# Substitutions in an antibody Fv against an IPT/TIG domain protein

This site poses a problem of mixed chemistry. Acidic and basic side chains share its strands with hydrophobic ones, and the neighbouring loops offer hydroxyls and backbone polar groups. A binder has to cover the nonpolar surface while compensating the polar groups it takes out of water. The target is an IPT/TIG domain-containing protein from Gemmatimonadota. All structures and binding effects here are computed, and none is measured.

Target sequence: MRRLGVLLLIGVLGACSDEGPVAGAGTLTATLTSPAGAEGAAVLTLFGDGLGAITAVGETEVHARTGDSSTRVVLVHPTGGSLSFAVAVADTTSPPTWVLEDVAGPDDVLRGDLSGYGVEFAR

Starting Fv: VH: EVQLVESGPSLVKPSQTLSLTCSVTGDSVTSRSWNWIRKFPGNKLEFMGYIARNGFALYKPSLKSRISITRDTSKNQYFLQLNSVTAEDTATYYCARAEFYFEHLAAYMDYWGQGTSVTVSS VL: DIQMTQTTSSLSASLGDGITISCRASQDIDDDVNWYQQKPDGTVKLLIYYASNLQSGVPSRFSGSGSGTDYSLTISNLEQEDIATYFCQQYLDYVTTFGGGTKLEIK

Predicted starting complex, target first:
Amino acid sequence: MRRLGVLLLIGVLGACSDEGPVAGAGTLTATLTSPAGAEGAAVLTLFGDGLGAITAVGETEVHARTGDSSTRVVLVHPTGGSLSFAVAVADTTSPPTWVLEDVAGPDDVLRGDLSGYGVEFAR
Amino acid sequence: EVQLVESGPSLVKPSQTLSLTCSVTGDSVTSRSWNWIRKFPGNKLEFMGYIARNGFALYKPSLKSRISITRDTSKNQYFLQLNSVTAEDTATYYCARAEFYFEHLAAYMDYWGQGTSVTVSS
Amino acid sequence: DIQMTQTTSSLSASLGDGITISCRASQDIDDDVNWYQQKPDGTVKLLIYYASNLQSGVPSRFSGSGSGTDYSLTISNLEQEDIATYFCQQYLDYVTTFGGGTKLEIK
């Protein structure tokens, strides 16, 4: 009985710690992080092997063109807000690499400096 | 009018680092993406890499281990460093601005520098 | 990498003629092709973007066409200033690649 009790405790603790990223194919949600908060549009280039479908999240409209090893993505928020999209990947522990090509604010004016911008990926 | 001007050494010895500067006028180096392209003897053009508006650079994979592209926003310039050069790096080097055609998410290079010739030789 | 092939490396024509320069991609590039002119002095100029769109300030005697893997640049009513080397470029992928160039000479 002690061996069964120890296994159950380890199993419960292991289950709690297994809430993190899981290797293998799946979908990641990408969100633009903006120093200004709300944005109207953004253009990204994503790269890496095994990039799959790009789909809309929330109010963000998404358009994508897939190349050989990269995908260009445009995000549009109809009224200004958080820009997000979903991307299918071969391994959810290995998010795509990316560069940010362009950002426009809610007034459709291009942002002058994008060095404070980033992209966060989550399951 | 947007103008790009390459500058740097015309002769570099093998194993040294090639360093080039692109000086931009008529536009901000932070308002677009900026490329380095080279043309080999025999007219072959090769994309080397670019620096995006967010300051991240992207490189042709075959060059990734020895290339660096950076910018100086206060001088409105961006730079190429190519380490460990060989005679095969002898080329004319161009800087070029990338622009996007948003209707189709297409890209193109609408302004180019005049090019600077670099010879790698002992 | 996507390979771009211009099989004609040089081409000779007379003033007032029309010519066509061909470019072939190693795979379907979905019209993501651009055309550039490099003058003898080294100056490079964008002519056509996304297969058929004429860049601002480029004369209407230049046109682009094609689809899939096969694309063309047409120059009608050739003028002396058209002496140059012409390059196609695919930009479907971030590792953009260029054709080998076609040098145009005017007799």

Numbering is sequential along each chain. Binder residues are marked VH or VL, and unmarked residues belong to the target. Each trial is compared with the current lead, initially the starting Fv.

## Trial 1: VH p.Thr30His

VH Thr30, in CDR-H1, hydrogen-bonds to the backbone of Gly112. Per the model, p.Thr30His probably leaves recognition of the target intact. Histidine only grazes Gly112 and Asp113, so the lost bond appears dispensable. The lead is unchanged.

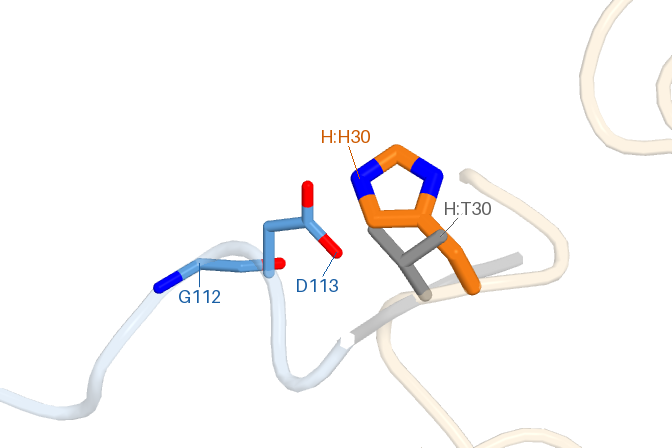
VH p.Thr30His beside Gly112 and Asp113, with the old side chain gray, the new one orange and target residues blue. Only one of the repeated predictions is pictured each time, with dashes for its possible hydrogen bonds; some don't hold up in repeat predictions, and the text doesn't count them.

## Trial 2: VL p.Leu92Glu

VL Leu92, in CDR-L3, rests against Gly67. The p.Leu92Glu variant, modelled in complex, is seemingly a weaker binder and is set aside. Glutamate keeps that contact and adds a salt bridge to Arg65, so the contacts alone do not explain the decline. VL Asp30 and VL Asp32 already pair with this arginine, and another carboxylate may not repay its desolvation.

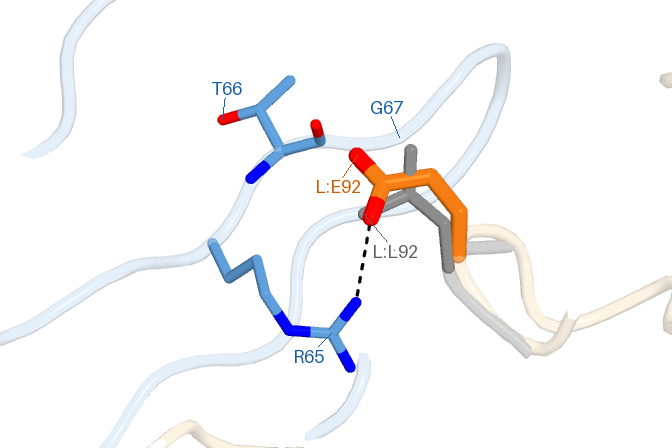
VL p.Leu92Glu with Arg65, Thr66 and Gly67, the old binder laid onto the new pose.

## Trial 3: VL p.Tyr50Phe

VL Tyr50, in CDR-L2, lightly brushes Arg65. With p.Tyr50Phe, the binder is predicted to hold the target about as firmly. Phenylalanine lies against Arg65, and the hydroxyl seems to matter little in this background. The lead keeps tyrosine.

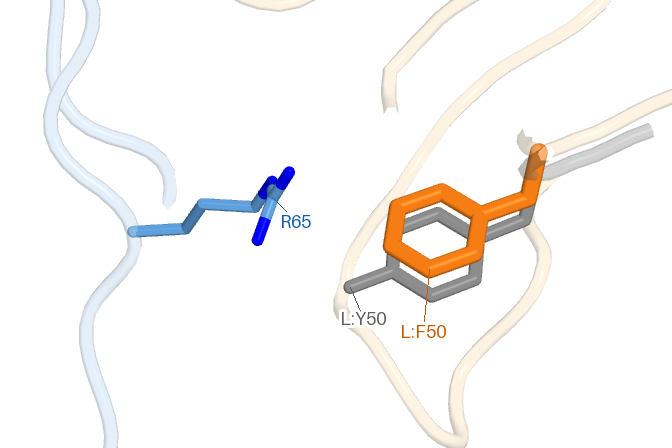
VL p.Tyr50Phe next to Arg65.

## Trial 4: VH p.Arg53Val

VH Arg53, in CDR-H2, forms a salt bridge with Asp102, hydrogen-bonds to the Arg111 backbone and lies against Glu101 and Leu114. Per the model, p.Arg53Val probably impairs recognition. Valine retains only the Leu114 contact, and VH Asn54 loses its hold on Leu100. New packing by VH Phe102 apparently cannot replace the reach and charge of arginine, which stays.

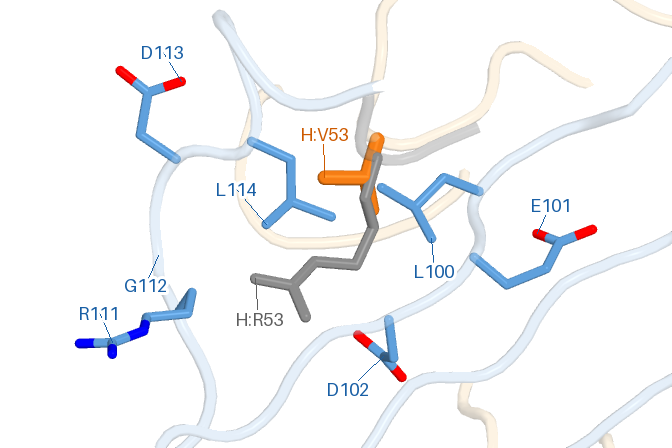
VH p.Arg53Val with Leu100 to Asp102 and Arg111 to Leu114.

## Trial 5: VL p.Asp93Glu

VL Asp93, in CDR-L3, hydrogen-bonds to the backbone of Asp68, Ser69 and Ser70 and to both serine side chains. The modelled p.Asp93Glu variant is seemingly a weaker binder and is not kept. Glutamate preserves these bonds, but its charge comes close to Asp68, and VL Ile2 loses contact with that residue. The extra methylene may bring on repulsion.

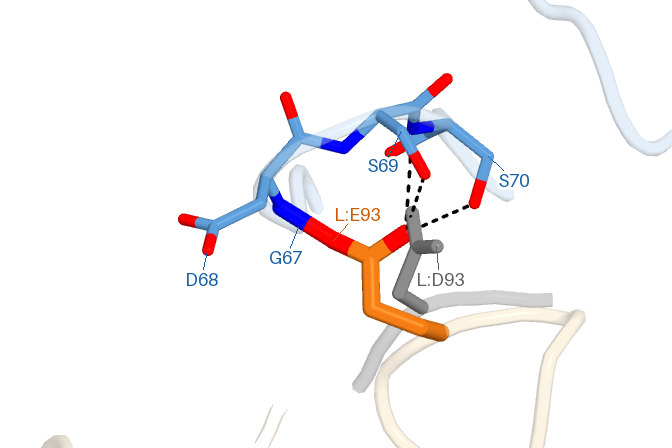
VL p.Asp93Glu at the loop from Gly67 to Ser70.

## Trial 6: VL p.Asp93Gln

Here a neutral amide replaces the same loop-binding aspartate. With p.Asp93Gln, the binder is expected to hold the target less firmly. Glutamine touches Gly67 and Asp68 but makes none of the hydrogen bonds, suggesting that the loop prefers a carboxylate as acceptor. Aspartate remains.

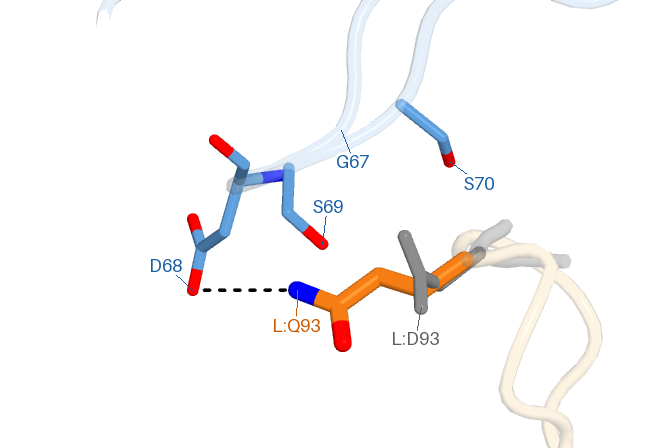
VL p.Asp93Gln beside Gly67, Asp68, Ser69 and Ser70.

## Trial 7: VH p.Phe100Lys

VH Phe100, in CDR-H3, lies against Glu101. Per the model, p.Phe100Lys probably impairs recognition. Lysine keeps that contact and forms a salt bridge with Asp102, while VH Asn54 loses its bond to the Leu100 backbone. A flexible cation may fill this space less well than a ring. The lead is unchanged.

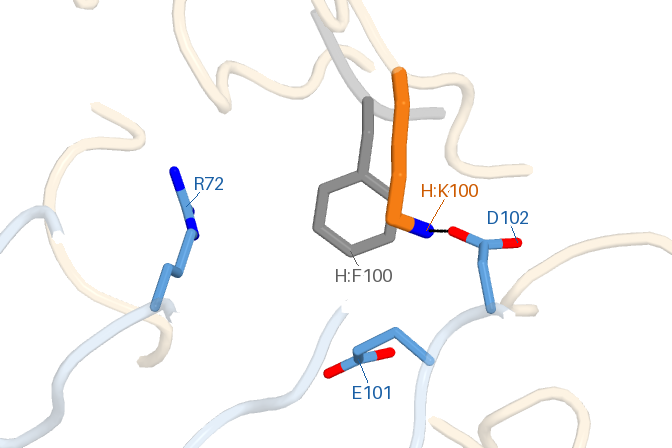
VH p.Phe100Lys with Arg72, Glu101 and Asp102.

## Trial 8: VH p.Ala107Phe

VH Ala107, in CDR-H3, scarcely reaches Arg72. The p.Ala107Phe variant, modelled in complex, is seemingly a stronger binder and becomes the current lead. The ring meets Arg72 and Glu101, while VH Phe100 gains contact with Val74, and VH Phe102 with Ala41 and Val74. Fuller packing plausibly outweighs the losses: the hydrogen bond from VH Ser33 to Glu101, and the contacts of VH Tyr50 and VH Ala52 with Val99.

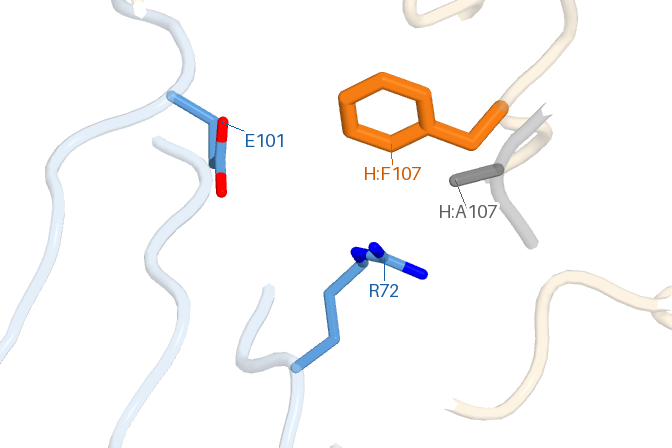
VH p.Ala107Phe with Arg72 and Glu101.

## Trial 9: VH p.Ser33Ile

VH Ser33, in CDR-H1, now makes only glancing contact with Glu101. With p.Ser33Ile, the binder is predicted to hold the target more firmly, and the substitution joins the lead. Isoleucine packs against Glu101, VH Arg53 gains a bond to the Gly112 backbone, and VH Phe100 trades Val74 for Arg72 and Glu101. With the serine hydrogen bond already gone, a larger nonpolar group probably fills space at little cost.

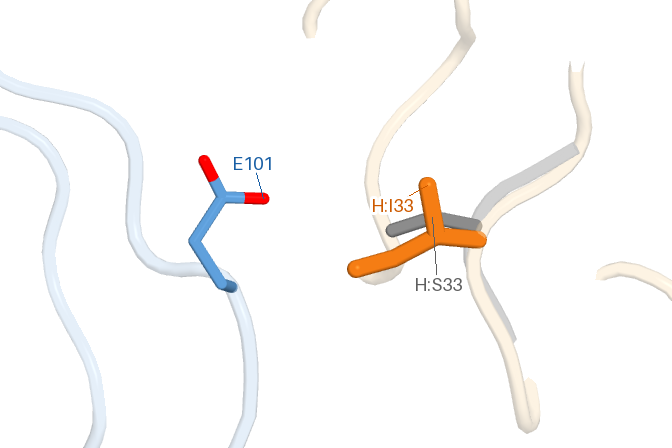
VH p.Ser33Ile next to Glu101.

## Trial 10: VH p.Phe56Gln

VH Phe56, in CDR-H2, lies over Trp98 and Val99. Per the model, p.Phe56Gln probably enhances recognition, and it is carried forward. Glutamine keeps both contacts and adds hydrogen bonds to the backbone of Trp98 and Leu100. Its amide can both donate and accept, which likely suits available strand backbone better than a phenyl ring does.

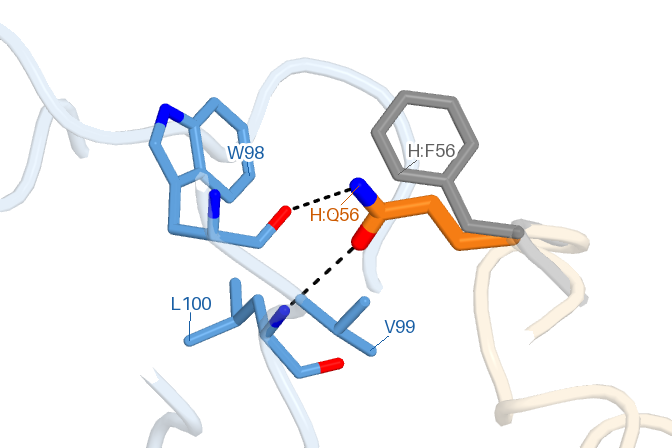
VH p.Phe56Gln along Trp98, Val99 and Leu100.

## Trial 11: VH p.Tyr50Thr

VH Tyr50, in CDR-H2, both hydrogen-bonds to Glu101 and packs against it. The modelled p.Tyr50Thr variant is seemingly a much weaker binder and is dropped. Threonine makes no lasting target contact, and the bond from VH Arg53 to Gly112 also goes. The short side chain presumably leaves a gap and deprives a covered carboxylate of its partner.

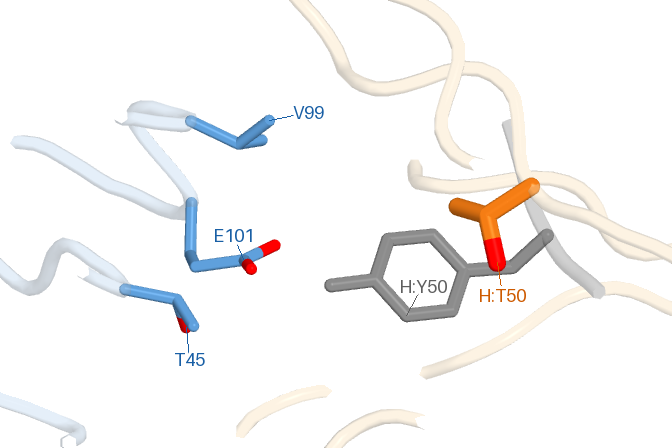
VH p.Tyr50Thr with Thr45, Val99 and Glu101.

## Trial 12: VL p.Asp32Lys

VL Asp32, in CDR-L1, forms a salt bridge with Arg65. With p.Asp32Lys, the binder is predicted to hold the target far less firmly. Lysine finds no stable partner, and a hydrogen bond that VL Tyr50 makes to Arg65 in the lead disappears. Charge reversal near Arg65 and Arg72 probably turns attraction into repulsion. Aspartate stays.

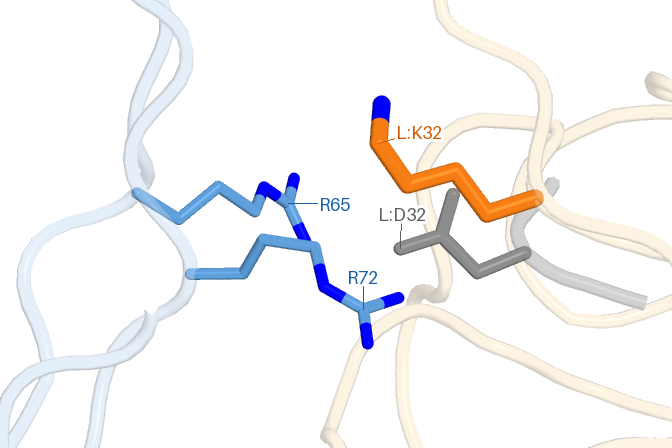
VL p.Asp32Lys with Arg65 and Arg72.

## Trial 13: VL p.Asp93Tyr

In the current lead, VL Asp93 still hydrogen-bonds along Asp68 to Ser70 and also touches Gly67. Per the model, p.Asp93Tyr probably impairs recognition. Tyrosine keeps only the Gly67 contact. As with glutamine, losing the carboxylate's bonds is the likely cause, and the lead stands.

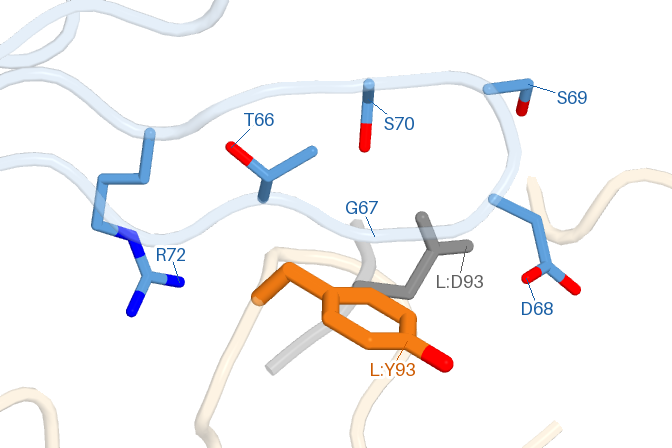
VL p.Asp93Tyr with Thr66 to Ser70 and Arg72.

## Trial 14: VL p.Tyr91Asp

VL Tyr91, in CDR-L3, hydrogen-bonds to Arg72 through its own backbone. The p.Tyr91Asp variant, modelled in complex, is seemingly a weaker binder and is not adopted. Aspartate keeps the bond and adds a salt bridge to Arg72, but VH Phe102 loses contact with Ala41, Ala42 and Asp102. The tyrosine ring may help position CDR-H3 from across the chain boundary.

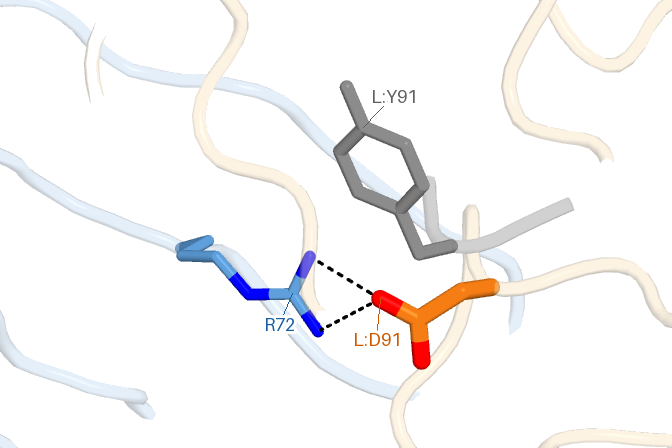
VL p.Tyr91Asp beside Arg72.

## Trial 15: VL p.Asp93Glu

Glutamate again replaces the aspartate that binds Asp68 to Ser70, now in a lead carrying three VH substitutions. With p.Asp93Glu, the binder is expected to hold the target about as firmly. Glutamate keeps the hydrogen bonds except that to the Ser70 backbone, and VL Ile2 again leaves Asp68. The close approach of like charges seen in trial 5 is absent, which may explain the tolerance. The lead keeps aspartate.

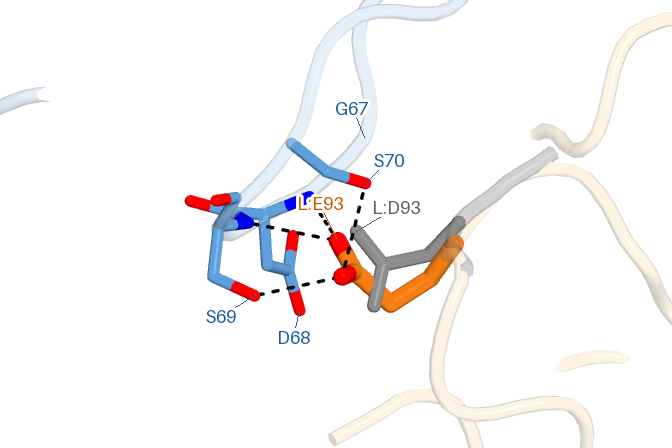
VL p.Asp93Glu with Gly67, Asp68, Ser69 and Ser70.

## Trial 16: VH p.Ala52Leu

VH Ala52, in CDR-H2, sits in faint contact with Val99, Leu100 and Glu101. Per the model, p.Ala52Leu probably impairs recognition severely, and it is discarded. Leucine packs against Val99 and Glu101, but its neighbours suffer: VH Tyr50 loses its packing on Glu101, VH Arg53 its bond to Gly112 and VH Gln56 its packing on Trp98. The added bulk likely wedges the loop out of place.

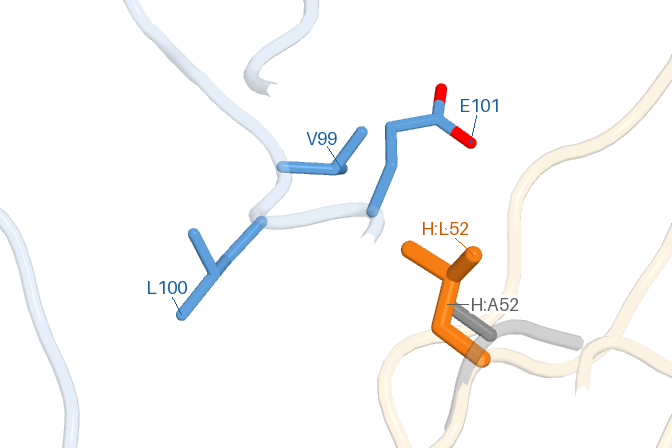
VH p.Ala52Leu with Val99, Leu100 and Glu101.

## The final design

The best design is VH p.Ser33Ile + p.Phe56Gln + p.Ala107Phe, with VL unchanged. It is predicted to bind far better than the starting Fv, and its interface is modelled with confidence.

Final Fv: VH: EVQLVESGPSLVKPSQTLSLTCSVTGDSVTSRIWNWIRKFPGNKLEFMGYIARNGQALYKPSLKSRISITRDTSKNQYFLQLNSVTAEDTATYYCARAEFYFEHLAFYMDYWGQGTSVTVSS VL: DIQMTQTTSSLSASLGDGITISCRASQDIDDDVNWYQQKPDGTVKLLIYYASNLQSGVPSRFSGSGSGTDYSLTISNLEQEDIATYFCQQYLDYVTTFGGGTKLEIK

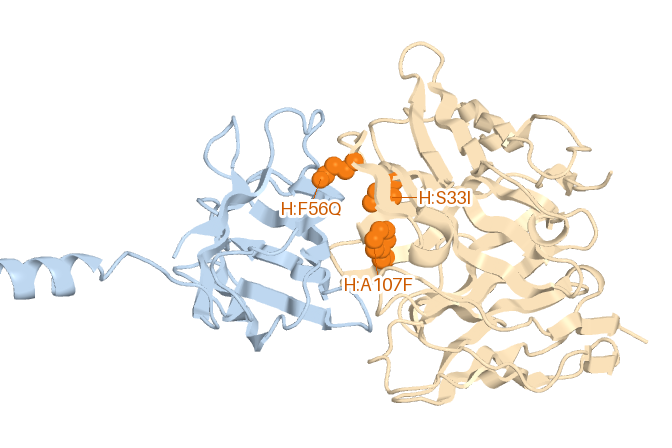
The final complex, with the target pale blue, the binder pale orange and the side chains that differ from the start as orange spheres.

## What this target wants from a binder

Around Glu101, the predictions favor close packing together with a polar partner: tyrosine at VH 50, isoleucine at VH 33 and phenylalanine at VH 107. They favor arginine at VH 53 for Asp102 and the nearby loop backbone, and glutamine at VH 56 for the backbone of Trp98 and Leu100. Rings at VH 100 and VH 102 cover Val43 and Val74, though only the former is tested by substitution.

On the light chain, the predictions favor an acid at VL 32 facing Arg65 and a carboxylate at VL 93 for the loop from Asp68 to Ser70, with aspartate the more dependable choice. VH 30 and VL 50 tolerate the replacements tried.

They disfavor bulk at VH 52, short side chains at VH 50 or VH 53, and positive charge at VL 32. They also disfavor trading the ring or aliphatic group at VH 100, VL 91 or VL 92 for a charge: each such variant gains a salt bridge yet is predicted to bind more weakly.